Target, the sulfurtransferase TusA from Venatoribacter cucullus: MTDIVNVTLDARGLFCPEPVMMLHNQIRDMQIGEVVEVLATDPSTKRDFLKFCNFLDQELLSSDEQDGVLRFLIRKASEAG

Starting antibody Fv: VH: QVQLVQSGAEVKKPGSSVKVSCKASGGRLNIYLISWVRQAPGQGLEWMGWIFPFLDATNYAQKFQGRVIITADESSNTAYMELNSLKSEDTAVYYCAKMELTYDNGDAPDVVYVFDIWGQGTMVTVSS VL: DIVLTQTPLSLPVSLGDQASISCRSSQSLLAYRGDDSLHWYLQKPGQSPKLLIYKVSERFSGVPDRFSGSGSGTDFTLKISRVEAEDLGVYFCSQGVNIKSLTFGAGTKLELK

Backbone model:
Amino acid sequence: MTDIVNVTLDARGLFCPEPVMMLHNQIRDMQIGEVVEVLATDPSTKRDFLKFCNFLDQELLSSDEQDGVLRFLIRKASEAG
Amino acid sequence: QVQLVQSGAEVKKPGSSVKVSCKASGGRLNIYLISWVRQAPGQGLEWMGWIFPFLDATNYAQKFQGRVIITADESSNTAYMELNSLKSEDTAVYYCAKMELTYDNGDAPDVVYVFDIWGQGTMVTVSS
Amino acid sequence: DIVLTQTPLSLPVSLGDQASISCRSSQSLLAYRGDDSLHWYLQKPGQSPKLLIYKVSERFSGVPDRFSGSGSGTDFTLKISRVEAEDLGVYFCSQGVNIKSLTFGAGTKLELK
């Protein structure tokens, strides 16, 4: 499956709670159906972004790690409040 | 639109405690970074601390460490600030405020913090 | 702690005047990647503070263009090109470089002569 990335959010070098706050801010500014690519280095983002998507009913499309960089694709599936 | 509504004015005696509430509407408080800021009569603003309930995180200004407890209740969508061992100099209007980060998307952004939404304030008077 | 020193503390004006408010920081307000973390709030009588300008010069939503911010290093300025009645109140500068340490200036009261 090839997802179209609408925006890239760079959270590398940031730590809890900053990446979650950035993701929330970004998702609010997107239209339903759009995809954000999030780049992170804080290992807690693996757990925290899954929790975020479950809490706000967003869709975690993929999650992988390469060379110490965590990469997430998240689709806005509902309004984030 | 997100709104913050605070509990009513309180009159307290020295040595007692106060607990001020801050109820959010138009959004889920659990995912907000909520600060408490106070303003003594005729004085400026003083940051007291914040809570980020989503990750069970709190932080207190050094001046208030040991006297302030900031909590949140997800079911009521409400944050609380409790200040213990009250003194007359604690007489002030206490605000809750939503913290927001600002950044330019696309490049390695700097994250800076502002207070974009404020409660109406709660007057706490400490007198004998 | 970062100390923010505002001058003047009181600024009497006539409507239509230019106004200029200074904020001086005890140390650099550059955030990690180079943005200056100096912000301005307006508190009108009987109201909560409201965000006016962030990151030195960025106007918050709904803020008229007669408000402008400038500065660098440790010296920052808020200007109002033509003061209107709705602009009266107390102006605070603030810094948010570190999420664990936020401070405000003492305020500048903009009032009619």

The site was largely helical, spanning target Glu18 to Arg28 and Asp48 to Leu56, with Leu14, Cys16 and Pro17 in an adjoining loop. Antibody residues carry H: or L: for the heavy or light chain and are numbered sequentially along each; unprefixed residues belong to the target. All structures and binding effects were predicted from computer models, not measured. Each mutant was compared with the parent sequence, the best design up to that point.

## Mutant 1

In the H:L33Y variant, predicted recognition of the target was far poorer. H:Leu33 in CDR-H1 had rested against Met21. Tyrosine kept that contact and reached Pro17, but H:Phe52 lost Met21, suggesting that the larger ring crowded its neighbour.

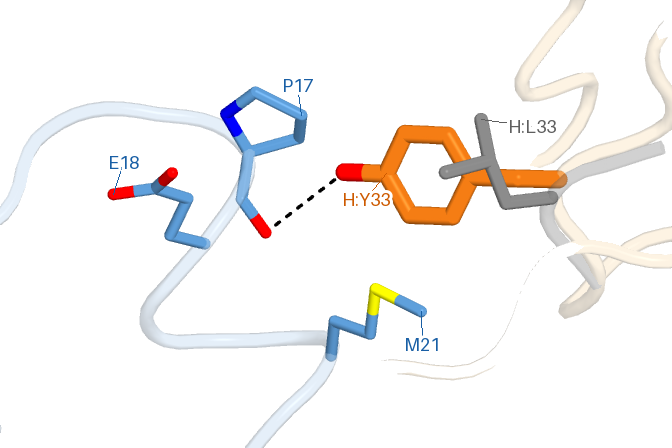
H:L33Y beside Pro17, Glu18 and Met21, with the old side chain gray, the new one orange and target residues blue. Only one of the repeated predictions is pictured each time, with dashes for its possible hydrogen bonds; the description keeps to bonds found in a majority of the models.

## Mutant 2

Adding H:F54W, H:E100Q and H:Y103E was expected to make binding much weaker. H:Phe54 in CDR-H2 had nestled among Val20, Lys51, Phe52 and Phe55. In CDR-H3, H:Glu100 had paired with Arg28 and hydrogen-bonded to Asn25, while H:Tyr103 only grazed the target. The mutant could not be placed reliably; extra bulk or the loss of the charge pair may have contributed.

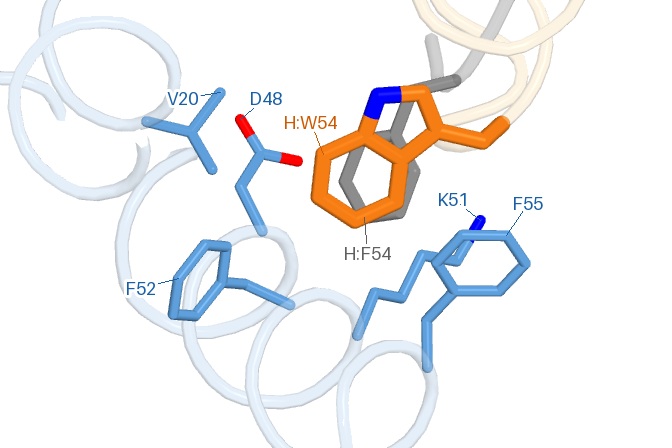
H:F54W with Val20, Asp48, Lys51, Phe52 and Phe55.

## Mutant 3

H:F54K, H:L101I and L:I99E were examined together, and modelled binding was greatly diminished. No dependable pose emerged. Lysine brought charge to a mostly hydrophobic patch near Lys51, a plausible liability, but H:Leu101 on Met21 and Met22 and L:Ile99 at the edge of Pro17 had also been replaced.

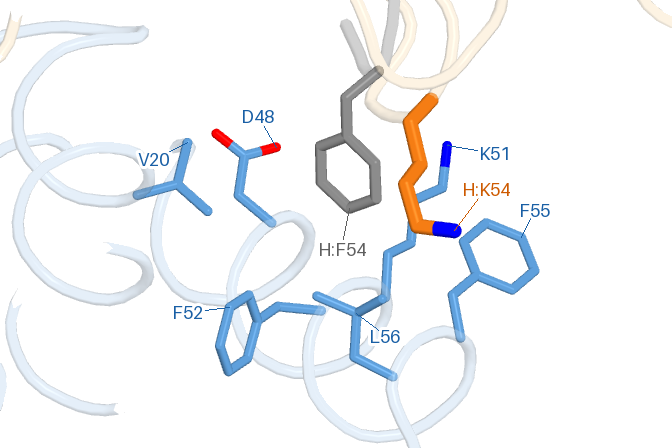
H:F54K with Val20, Lys51, Phe52, Phe55 and nearby residues.

## Mutant 4

With H:F54R, H:Y103H and L:I99L, binding dropped sharply, per the model, and the pose was again uncertain. The latter two positions had scarcely met the target, so suspicion fell on arginine in the hydrophobic patch, though this edit was not isolated.

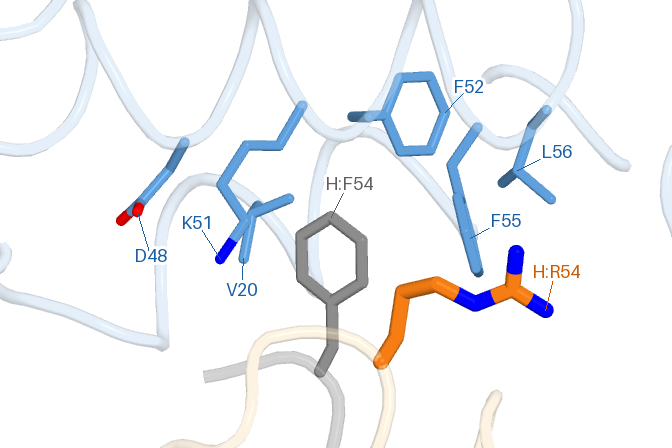
H:F54R with Val20, Lys51, Phe52, Phe55 and nearby residues.

## Mutant 5

In the H:L101K variant, computed recognition was poorer. Leucine in CDR-H3 had covered both Met21 and Met22, whereas lysine held only Met22. A slender, charged side chain probably made an inferior cover for two nonpolar methionines.

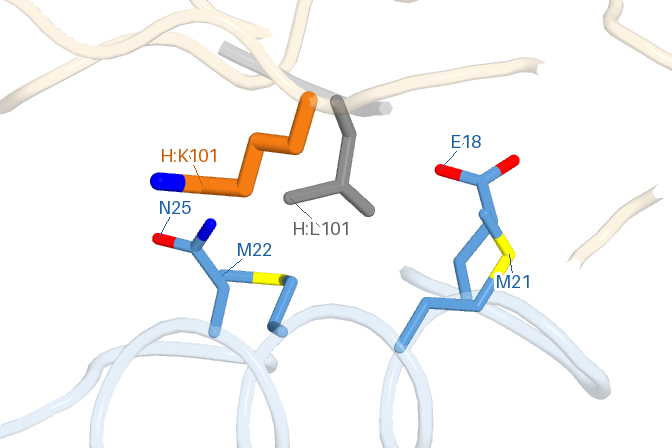
H:L101K with Glu18, Met21, Met22 and Asn25.

## Mutant 6

Adding H:L55Y, H:Y103K and H:Y113Q was predicted to weaken binding. H:Tyr55 extended leucine's Pro17 and Asp48 contacts to Cys16 and Val20 and hydrogen-bonded to Asp48. H:Lys103 gained a hydrogen bond to Asn25 and a salt bridge to Asp29. However, H:Gln113 gave up tyrosine's hydrogen bond to Glu18 and its packing on Glu18 and Met21, which may have outweighed those gains.

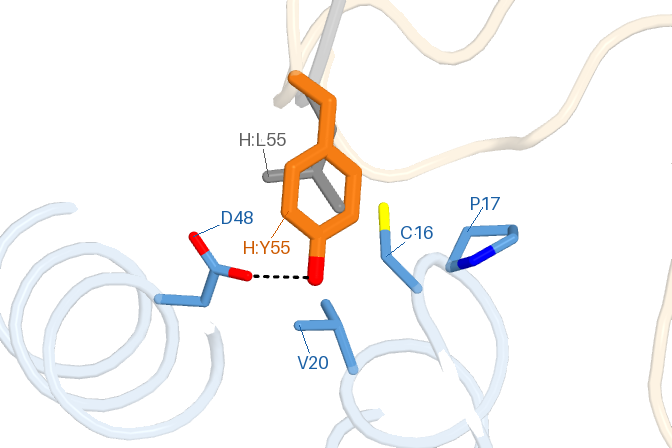
H:L55Y with Cys16, Pro17, Val20 and Asp48.

## Mutant 7

H:L33D was examined alone, and predicted binding was greatly diminished. The model found no convincing pose. Burying a carboxylate against Met21, where leucine had sat, would probably cost hydration without supplying a charged partner.

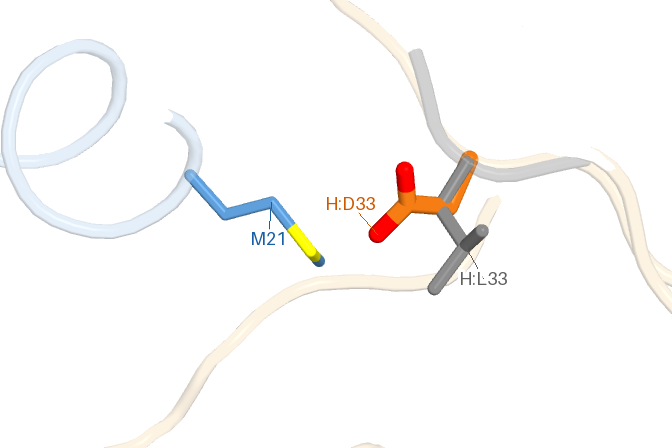
H:L33D near Met21, with the variant laid onto the earlier design's pose.

## Mutant 8

With H:L55P, modelled binding fell steeply and no reliable pose remained. Proline removed the side chain that had reached Pro17 and Asp48, and its constrained backbone may also have distorted CDR-H2.

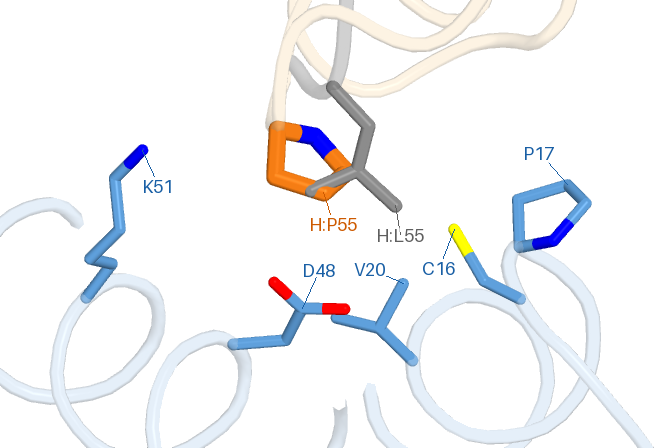
H:L55P with Cys16, Pro17, Val20, Asp48 and Lys51.

## Mutant 9

In the variant with H:L101Q, H:N105W and L:I99Y, predicted recognition was poorer. H:Gln101 kept both methionine contacts and added hydrogen bonds. H:Trp105 reached Val7, Gln26 and Asp29, where asparagine had made no lasting contact. L:Tyr99 lay against Pro17 and Glu18 and hydrogen-bonded to the Cys16 backbone. These richer contacts did not explain the decline.

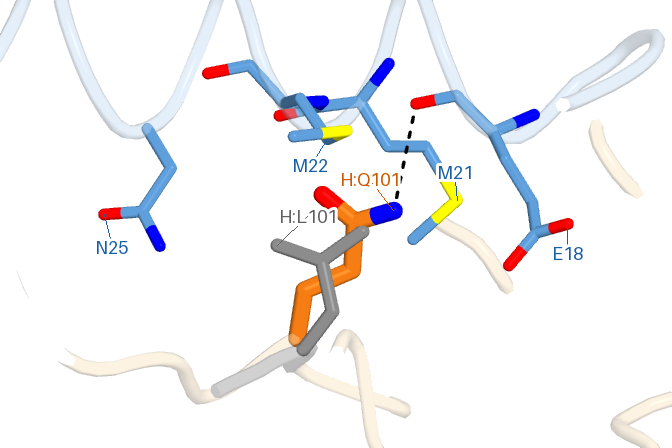
H:L101Q with Glu18, Met21, Met22 and Asn25.

## Mutant 10

Adding H:V111R was expected to make binding tighter. Arginine kept valine's contact with Leu14 and formed a salt bridge with Glu18. Its long stem and positive tip apparently suited this pairing of a nonpolar and an acidic residue. L:Arg33 also gained a salt bridge to Asp10, and L:Ile99 settled against Glu18. This mutant became the parent sequence.

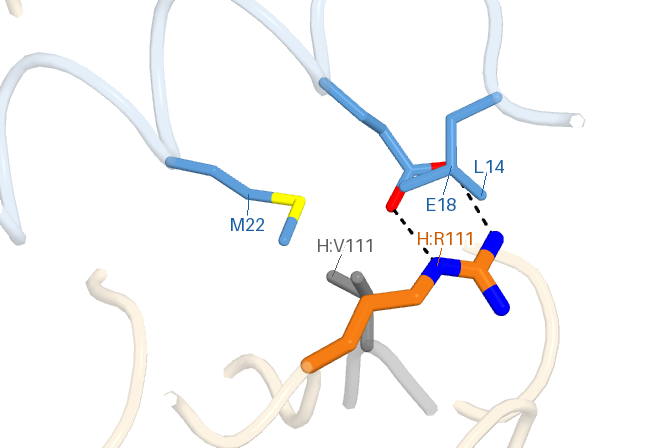
H:V111R with Leu14, Glu18 and Met22.

## Mutant 11

H:L33T was examined next, and computed binding was essentially unaffected. Threonine still met Met21, which gained H:Trp50 as a partner while losing H:Tyr113. A small, uncharged side chain seemed tolerable here, but the edit was not kept.

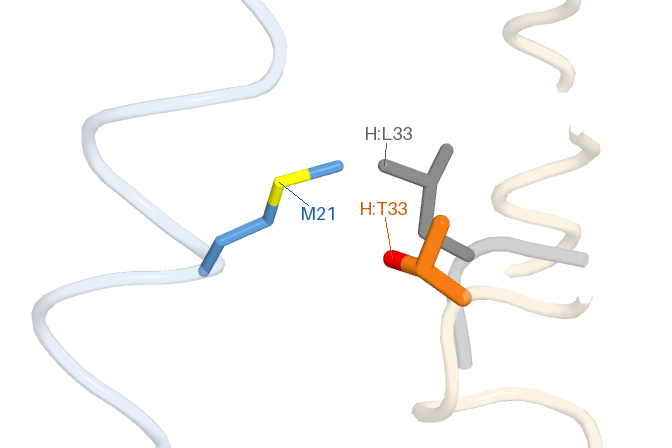
H:L33T with Met21.

## Mutant 12

With H:L33I, H:L55G and H:L101G, binding dropped sharply, per the model, and the pose shifted. H:Ile33 touched Pro17 as well as Met21, while H:Phe52 lost Met21. The glycines surrendered nearly all the leucines' packing, around Pro17 and Val20 for H:55 and Met22 and Asn25 for H:101. Those gaps were a likely, though unisolated, cause.

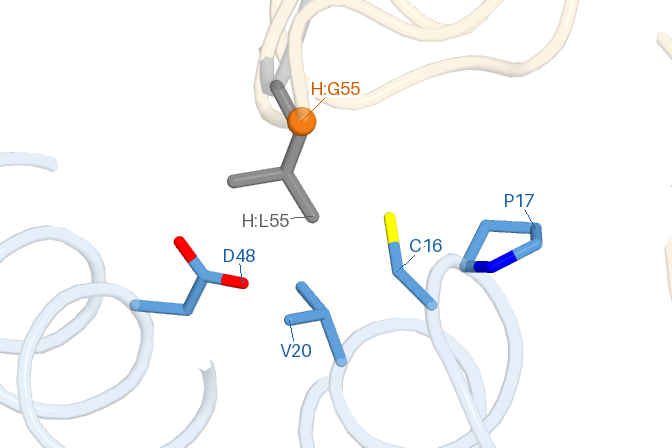
H:L55G with Cys16, Pro17, Val20 and Asp48.

## Mutant 13

In the L:R33K variant, predicted recognition was intact. Arginine in CDR-L1 had made a salt bridge and a backbone hydrogen bond with Asp10, whereas lysine had no persistent partner. That peripheral link apparently contributed little. The parent sequence was retained.

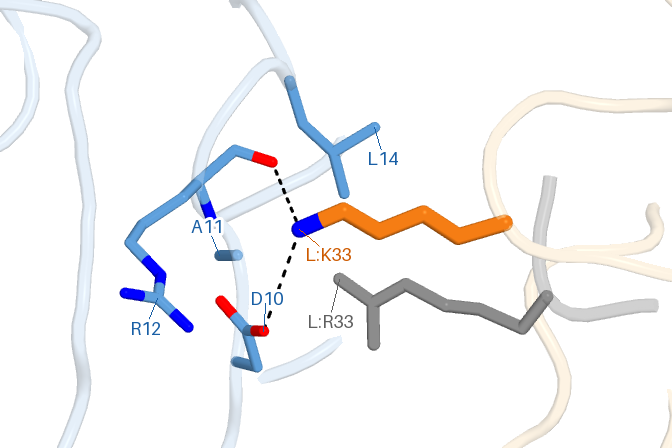
L:R33K with Asp10, Ala11, Arg12 and Leu14.

## Mutant 14

Adding H:I31V, H:F54L and L:D35S was predicted to tighten binding. H:Val31 touched Phe55 and Leu56 besides isoleucine's partner, His24. H:Leu54 stayed on Lys51, Phe52 and Phe55 but lost Val20 and the backbone hydrogen bond to Lys51. L:35 made no lasting contact either way, and L:Arg33 lost its Asp10 salt bridge. The smaller hydrophobic pair may have fitted the helices better, but no edit could be credited alone. All three entered the parent sequence.

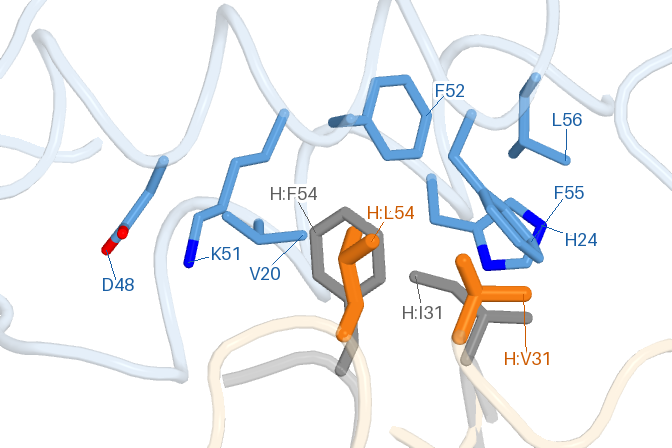
H:F54L and H:I31V with Val20, His24, Lys51, Phe52, Phe55 and Leu56.

## Mutant 15

H:R28S was examined, and modelled binding was about the same. Serine in CDR-H1 touched Phe55 as arginine had, suggesting that neither length nor charge mattered much there. The edit was not carried forward.

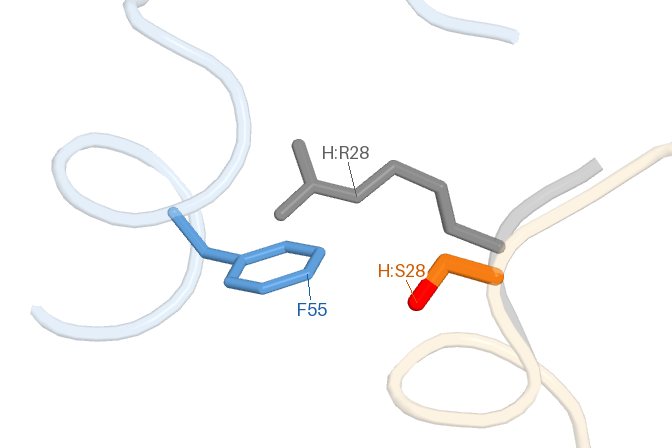
H:R28S with Phe55.

## Mutant 16

With H:Y113F, L:E58N and L:V97L, predicted binding dropped. Phenylalanine preserved the packing on Glu18 and Met21 but lacked the hydroxyl that had bonded to Glu18, and L:Ile99 also lost Glu18. Neither edited light-chain position made steady target contact, so the missing hydrogen bond was the likeliest explanation.

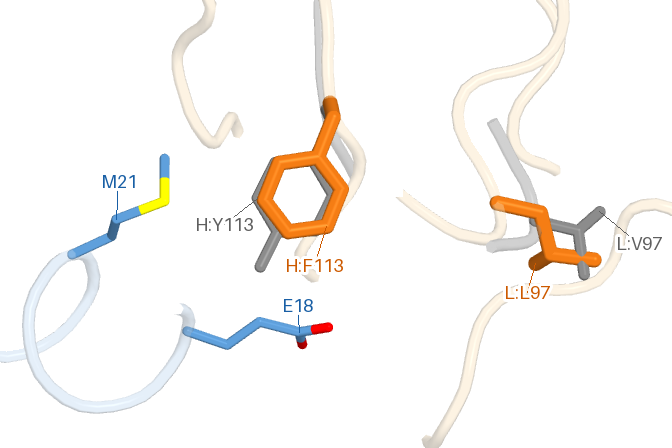
H:Y113F and L:V97L, with target residues Glu18 and Met21.

## Mutant 17

In the variant with H:N30V, H:L101I and L:V97L, computed recognition was poorer. H:Val30 kept Phe55, H:Ile101 kept both methionines, L:Leu97 stayed clear of the target, and H:Glu74 newly touched Phe55. The contacts offered no explanation for the loss.

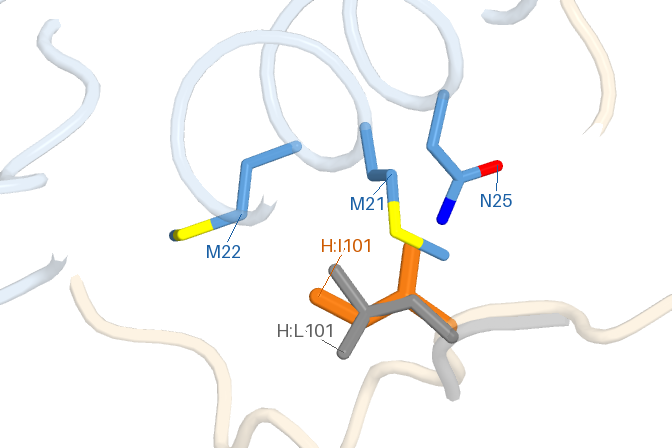
H:L101I with Met21, Met22 and Asn25.

## Overall result

The best design was mutant 14, which carried H:I31V, H:F54L, H:V111R and L:D35S. It had a confidently modelled interface and was predicted to bind far better than the start.

Final sequence: VH: QVQLVQSGAEVKKPGSSVKVSCKASGGRLNVYLISWVRQAPGQGLEWMGWIFPLLDATNYAQKFQGRVIITADESSNTAYMELNSLKSEDTAVYYCAKMELTYDNGDAPDRVYVFDIWGQGTMVTVSS VL: DIVLTQTPLSLPVSLGDQASISCRSSQSLLAYRGSDSLHWYLQKPGQSPKLLIYKVSERFSGVPDRFSGSGSGTDFTLKISRVEAEDLGVYFCSQGVNIKSLTFGAGTKLELK

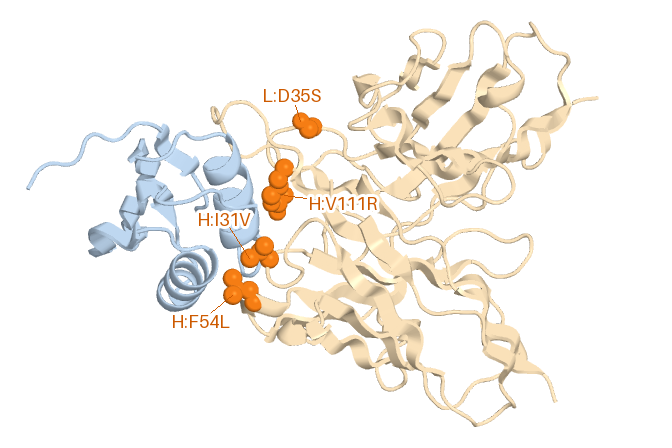
The final complex, with the target pale blue, the binder pale orange and side chains that differ from the start as orange spheres.

The predictions favored a mostly hydrophobic heavy-chain surface. H:Phe52 and H:Leu55 covered Pro17 and Val20, H:Leu33 and H:Leu101 covered the methionines, and H:Val31 and H:Leu54 met the helix bearing Phe55. Beside this core, they favored polar partners for acidic Glu18: arginine at H:111, the only edit to help on its own, and probably the tyrosine hydroxyl at H:113. H:Glu100 retained its salt bridge to target Arg28, though its value was never isolated.

H:33 accepted leucine or threonine, while H:28 and L:33 each tolerated a substitution. The predictions argued against tyrosine or aspartate at H:33, proline at H:55 and lysine at H:101. Less directly, through combined edits, they disfavored charge or extra bulk at H:54 and glycine at H:55 and H:101. Overall, they favored modestly sized nonpolar side chains in the core, with complementary charges at its edge.